Engineer: The site on Replication factor A protein 3 from Scheffersomyces combines oily helical side chains with charged neighbours. How does a nanobody cover the first while satisfying the second?

Target: MNAMSIRVDATRLQQFQGKVVRVMGRCELFNTNDMRGKLESNGPIPIKSPSQILEAGKNYEIIGRIGSGDDLTVQVYTMTELSDDFNLEVAKKLVDFVHKVPELFYTT

Starting nanobody: QVQLVESGGGLVQAGGSLRLSCAASGSISDLDIWGWYRQAPGKQRELVAAIVGGEPARYADSVKGRFTLSRDNAKNTVYLQMNSLKPEDTAVYYCNVIAKDDYWGQGTQVTVSS

Computed backbone of the complex, before any changes:
């Protein structure tokens, strides 16, 4: 994993628009006709995944780029399926934690 | 309900080493957040080191290169190896786990004499 990837959830998409980010969430839906879907991660995150299918009901950590302009869709670069003990509430706390102490996580 | 038990504190001369342990008595997920905090008399509690998800441990600037945080998942325990200790490291050290609930240990005293 790239140590410089900023962890975000749905509440931080606009703040980090255009950036490469790391998201943990549950896939709520994925349409294989257009390779687009939605993750739940302290709110909804639209995704596009041109080469990789996500399965509804499964949990993923993705690295991707948030779109520009009015488009907050995250284009998935990589993904990893998370274990059964993944918890969306803890994922929210994790994002909140790292942004409360960015000097530990996002500085060199 | 999870209990956190710290051990390994004590009195040590400057330049010495101590190893703190924090054992959890309940189930802790790999995605939970483990942290060590310290509080010196009259000061605010400060974060010293943390492990978040599966990422490498991270450290406050004041301890980088001297302290190492590691995790033994089989024993449900984290360790804080403290080398090159300074009198400024004197504090009560607290283990913390952020999971569905927020858990704290009772604290272990570290005293570094000059």
């Amino acid at each position: 994993m790239n140590a410089m990837s900023i962890r975000v959830d749905a509440t931080r998409l606009q703040q980090f628009q255009g950036k490469v980010v790391r998201v943990m969430g549950r896939c709520e839906l994925f349409n294989t006709n257009d390779m687009r879907g939605k993750l739940e991660s302290n709110g909804p995150i639209p995704i596009k995944s041109p080469s990789q299918i996500l399965e509804a009901g499964k949990n993923y950590e993705i690295i991707g780029r948030i779109g520009s302009g009015d488009d907050l869709t995250v284009q998935v670069y990589t993904m990893t399926e998370l274990s059964d003990d993944f918890n969306l509430e803890v994922a929210k706390k994790l994002v909140d934690f790292v942004h409360k102490v960015p000097e530990l996580f996002y500085t060199t | 309900q999870v209990q956190l038990v710290e051990s390994g504190g004590g009195l040590v001369q400057a330049g010495g080493s101590l190893r703190l342990s924090c054992a959890a008595s309940g189930s802790i997920s790999d995605l939970d957040i483990w942290g060590w905090y310290r509080q010196a008399p009259g000061k605010q509690r400060e974060l010293v080191a943390a492990i978040v998800g599966g990422e490498p441990a991270r450290y406050a600037d004041s301890v980088k290169g001297r302290f190492t945080l590691s995790r033994d998942n089989a024993k449900n325990t984290v360790y804080l190896q403290m080398n090159s200790l300074k009198p400024e490291d004197t504090a009560v050290y607290y283990c913390n786990v952020i999971a569905k609930d927020d858990y704290w240990g009772q604290g272990t005293q570290v005293t570094v004499s000059s």

Analyst: We can follow that through mutations to the binder, each compared with the parent, the best design so far. All structures and outcomes here are model predictions, plausible but unverified by measurement. Numbering runs sequentially along each chain, without an antibody scheme.

Engineer: After D32I/R58V, does the binder hold the target more or less avidly?

Analyst: Less avidly, the model suggests. Binder position 32 has no lasting contact either way. In CDR2, R58 lies against target L104 and F105 and hydrogen-bonds to the F105 backbone. Valine keeps the packing but cannot make that bond, a plausible cost, though D32I may contribute.

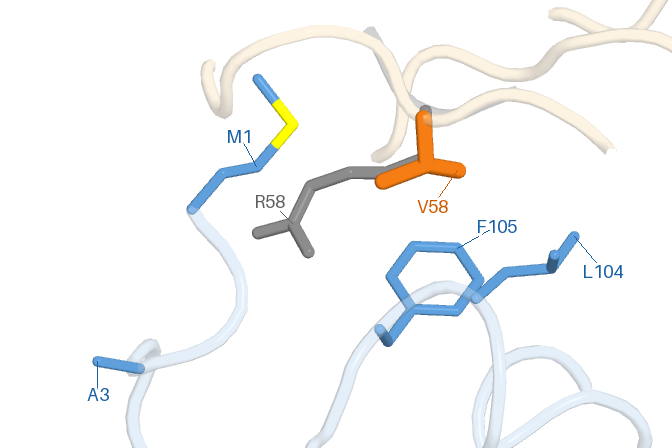
R58V near target L104 and F105, with the old side chain gray, the new one orange and target residues blue. In every panel, a dashed line is a polar contact in that particular model; the discussion ignores those that don't recur across predictions.

Engineer: Assume V52S/K100E were introduced. Is binding predicted to drop?

Analyst: Yes, steeply, with no reliable placement of the binder. In the parent, V52 of CDR2 nestles among target L94, F97, V98 and F105, while the K100 backbone in CDR3 bonds to target K93. Serine probably suits that oily patch poorly, but the mutations aren't separated.

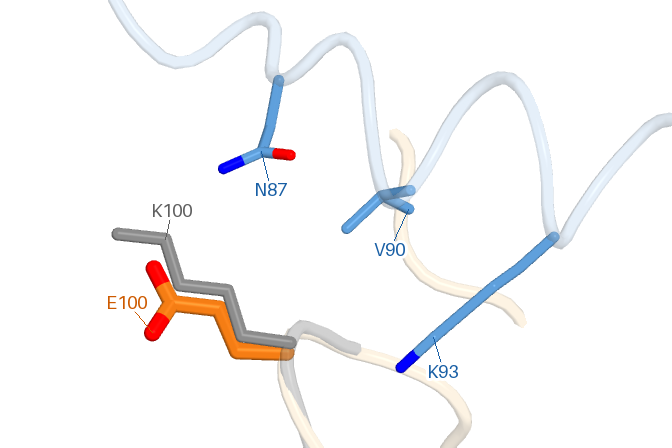
K100E overlaid on the parent's pose, near target N87, V90 and K93.

Engineer: How would you describe the impact of I33Q/E55M?

Analyst: Strongly negative, most likely; the model finds no convincing complex. I33 in CDR1 covers target L94 and F97, and E55 in CDR2 forms salt bridges with target R7 and R22. Putting an amide on a hydrophobic surface could hurt, as could removing the charge.

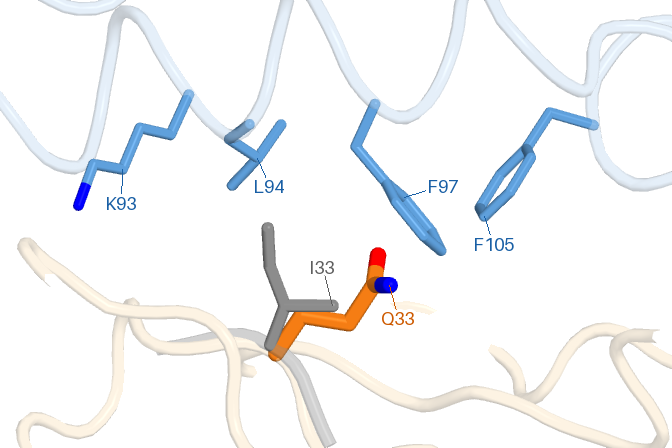
I33Q overlaid on the parent's pose, near target L94 and F97.

Engineer: Characterise the binding outcome of R58E.

Analyst: Severely impaired predicted binding, with the docking left uncertain. Glutamate cannot donate arginine's hydrogen bond to the target F105 backbone, and its negative charge would probably sit badly near a carbonyl oxygen.

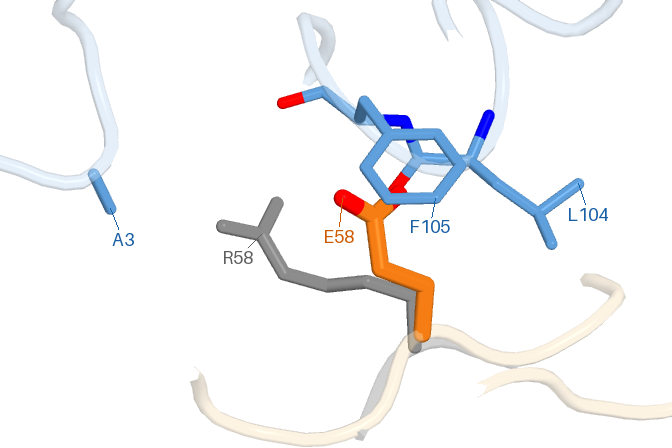
R58E overlaid on the parent's pose, near target L104 and F105.

Engineer: Does I98S/A99D make the binder more or less avid?

Analyst: Far less, by prediction, and no dependable pose emerges. In CDR3, I98 rests on target K93 and F97, and the A99 backbone bonds to K93. Serine may leave F97 poorly covered, or aspartate may disturb the loop.

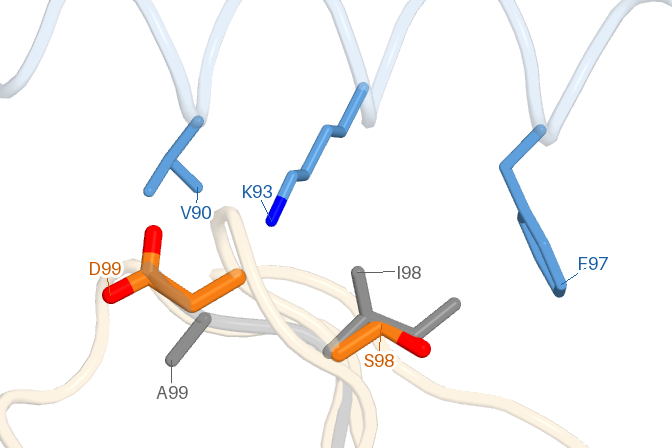
I98S/A99D overlaid on the parent's pose, near target V90, K93 and F97.

Engineer: Suppose the trial is L31I. Is binding expected to drop?

Analyst: Yes, a large drop is predicted. L31 in CDR1 contacts target F86; isoleucine keeps that and adds target V90, so the contacts don't explain it. Branching next to the backbone may fit this loop badly.

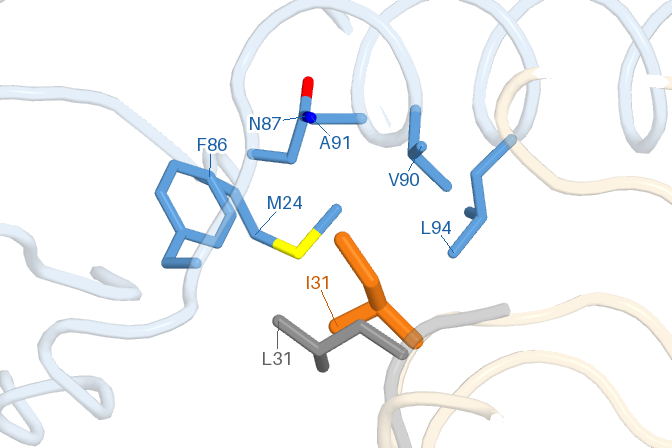
L31I near target F86 and V90.

Engineer: What is the impact of Y59G/D101N?

Analyst: Negative, most likely. Binder positions 59 and 101 only graze target L104 and K93 respectively, before and after. However, binder R58 loses its bond to the target F105 backbone, perhaps because a glycine next door loosens its support.

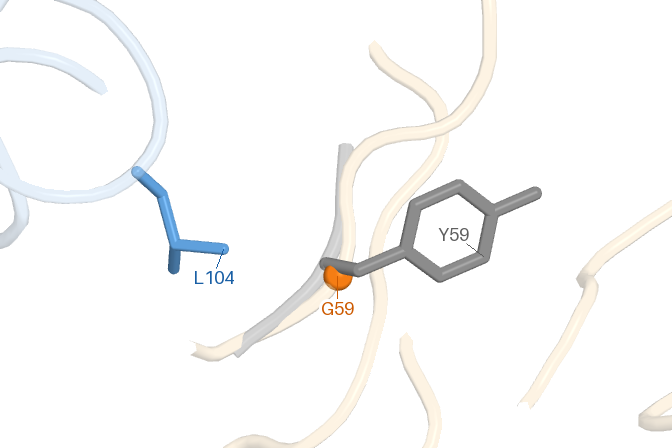
Y59G near target L104.

Engineer: Characterise the outcome of E55D.

Analyst: Essentially unchanged predicted binding. The shorter acid still pairs with target R7 and R22, so either length seems to serve. The starting design remains the parent.

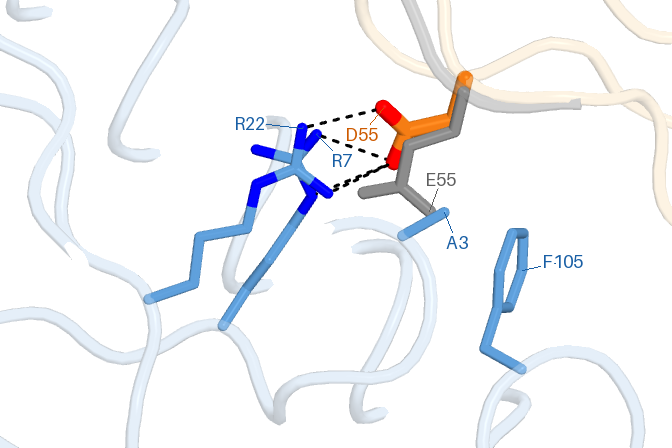
E55D near target R7 and R22.

Engineer: After A99F, is binding more or less avid?

Analyst: Less avid, the prediction says. The backbone bond from binder position 99 to target K93 disappears, and phenylalanine only brushes target V90 and K93. The ring may displace the loop without finding useful packing.

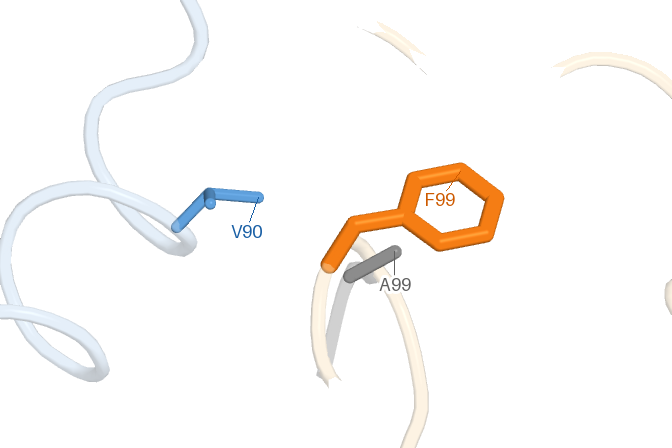
A99F near target V90.

Engineer: Assume L31F/E55D. Is binding predicted to drop?

Analyst: No, it's predicted to rise, and this becomes the parent. Where leucine met only target F86, F31 spreads across target M24, L82, D85 and F86. D55 retains the salt bridges. Since E55D alone was neutral, the broader ring probably supplies the gain.

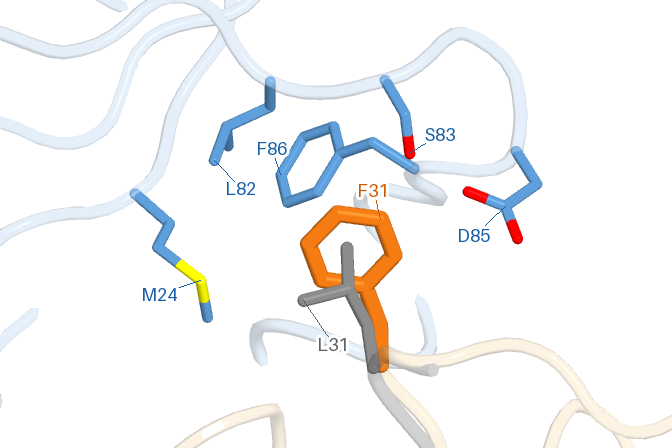
L31F near target M24, L82, D85 and F86.

Engineer: How would you describe the impact of D30S/K100L?

Analyst: Positive, most likely, and both carry forward. D30 in CDR1 hardly meets target D85, whereas S30 hydrogen-bonds to it through backbone and side chain. Binder S29 also gains packing on D85 and a bond to its backbone. Removing acid-to-acid repulsion may let the loop approach. Meanwhile, L100 keeps the backbone bond to target K93 and adds packing on target E89 and V90. Either mutation could be responsible.

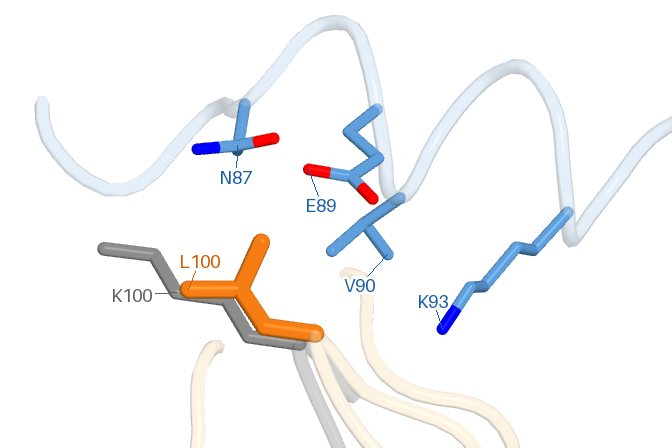
K100L near target E89, V90 and K93.

Engineer: Characterise the outcome of V52T/A99L.

Analyst: Greatly impaired predicted binding. T52 keeps target L94 but loses F97, V98 and F105, and binder S29 lets go of target D85. L99 preserves the backbone bond to target K93. Threonine resembles valine in size, so its hydroxyl is a suspect, as with serine earlier, though neither appears alone.

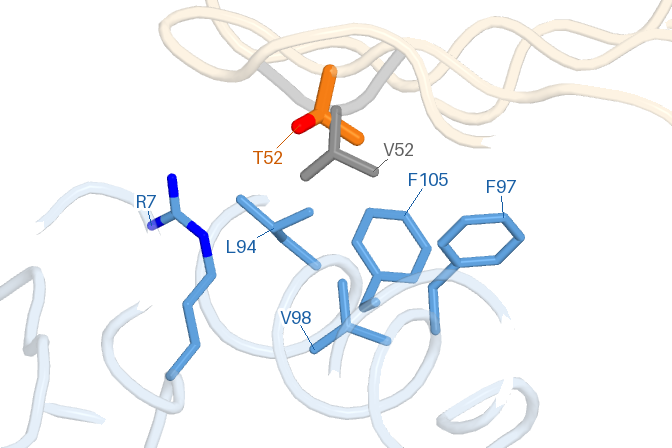
V52T near target L94, F97, V98 and F105.

Engineer: With G53A, does the binder hold on more or less avidly?

Analyst: More avidly, according to the model, making this the parent. G53 in CDR2 just skims target L94. With alanine, its backbone bonds to target R7, and the binder's G54 backbone bonds to target R22. The methyl group may favor a loop shape that presents those carbonyls to the arginines.

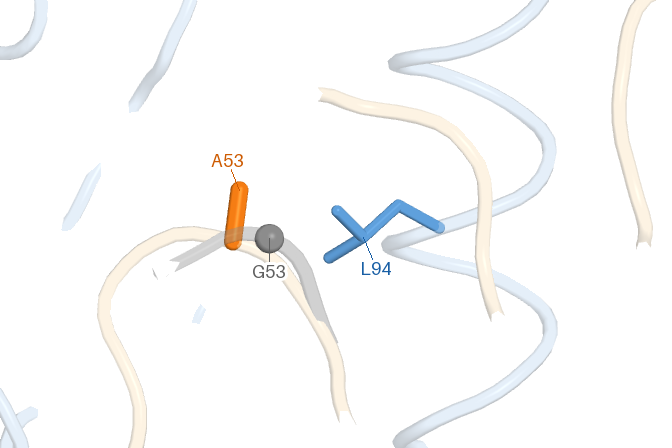
G53A near target L94.

Engineer: Assume D55P. Is binding expected to drop?

Analyst: Yes, it's predicted to fall sharply. The salt bridges to target R7 and R22 vanish, along with the backbone bonds from binder A53 and G54. A new bond from binder R58 to the target L104 backbone doesn't compensate. Proline removes the charge and constrains the backbone, and both may matter.

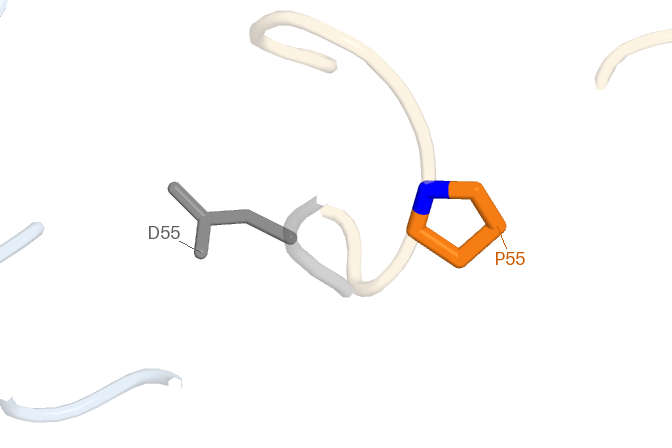
D55P with the parent overlaid on the new pose, where no target residue is close enough to draw.

Engineer: And the impact of I33W/P56E?

Analyst: Very negative, most likely, with no credible docking. Tryptophan may be too large for I33's place against target L94 and F97. P56 has only slight contact with target A3, but replacing it could unsettle CDR2.

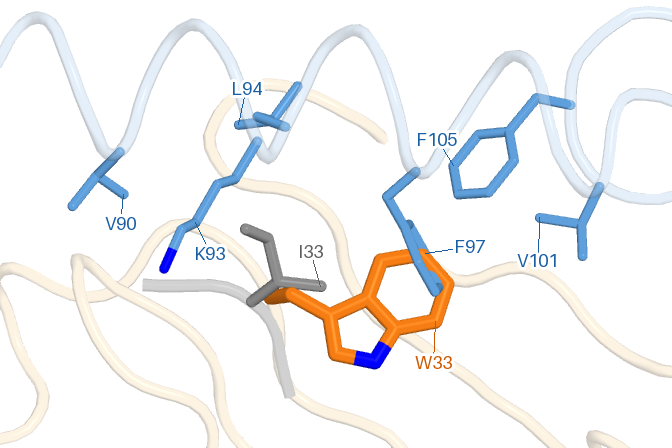
I33W overlaid on the parent's pose, near target L94 and F97.

Engineer: Characterise the outcome of S30R/G54L.

Analyst: Heavily impaired predicted binding. R30 packs against target D85 and forms a salt bridge, but the S30 hydrogen bonds go, as do binder S29's packing and bond to the D85 backbone. L54 makes no stable contact, and the CDR2 backbone bonds to target R7 and R22 are lost. The loop may need glycine's flexibility, though either mutation could do the damage.

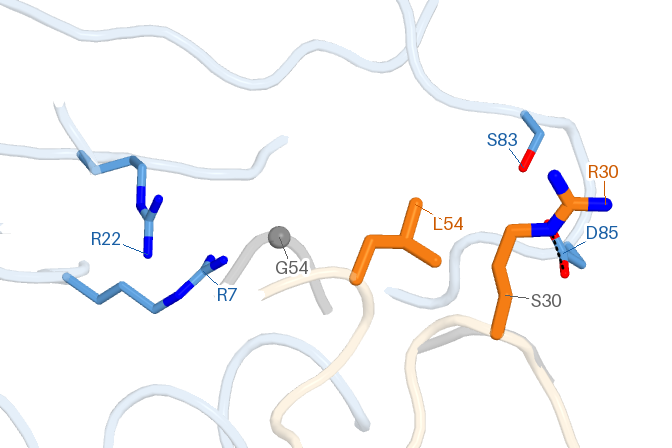
S30R/G54L near target R7, R22 and D85.

Engineer: Which design comes out best overall?

Analyst: The one carrying D30S/L31F/G53A/E55D/K100L. Its predicted binding is far better than the start's, with a confidently modelled interface.

Final nanobody: QVQLVESGGGLVQAGGSLRLSCAASGSISSFDIWGWYRQAPGKQRELVAAIVAGDPARYADSVKGRFTLSRDNAKNTVYLQMNSLKPEDTAVYYCNVIALDDYWGQGTQVTVSS

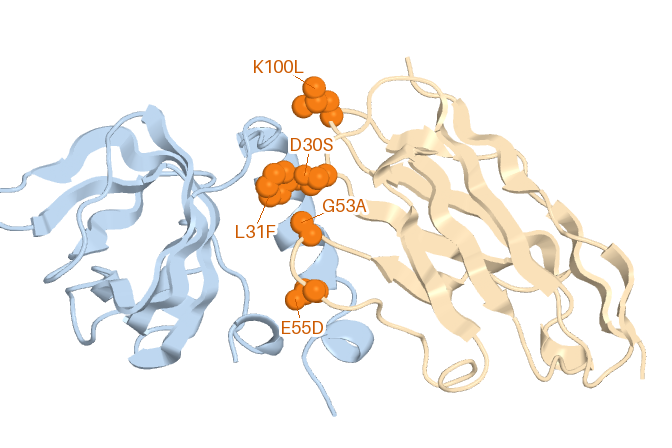
The final complex, with the target pale blue, the binder pale orange and side chains changed from the start as orange spheres.

Engineer: So what does this target want from a binder?

Analyst: The predictions favor nonpolar cover for the target's helical face around L94, F97, L104 and F105, supplied by binder I33, V52 and I98, with A50 and framework L47 alongside. They favor an aromatic ring at binder 31 reaching target M24, L82 and F86, and leucine at 100 against target V90.

Around that core, they favor small hydroxyl side chains at binder 29 and 30 for target D85, and A53, G54 and an acid at 55 for target R7 and R22. Binder R58 bonds to the target F105 backbone, while a small residue at 99 leaves the CDR3 backbone able to meet target K93.

The models argue against isoleucine at binder 31, proline at 55, glutamate at 58 and phenylalanine at 99. More tentatively, since these appear only in paired mutations, avoid polar side chains at 33, 52 and 98, and extra bulk at 33 and 54.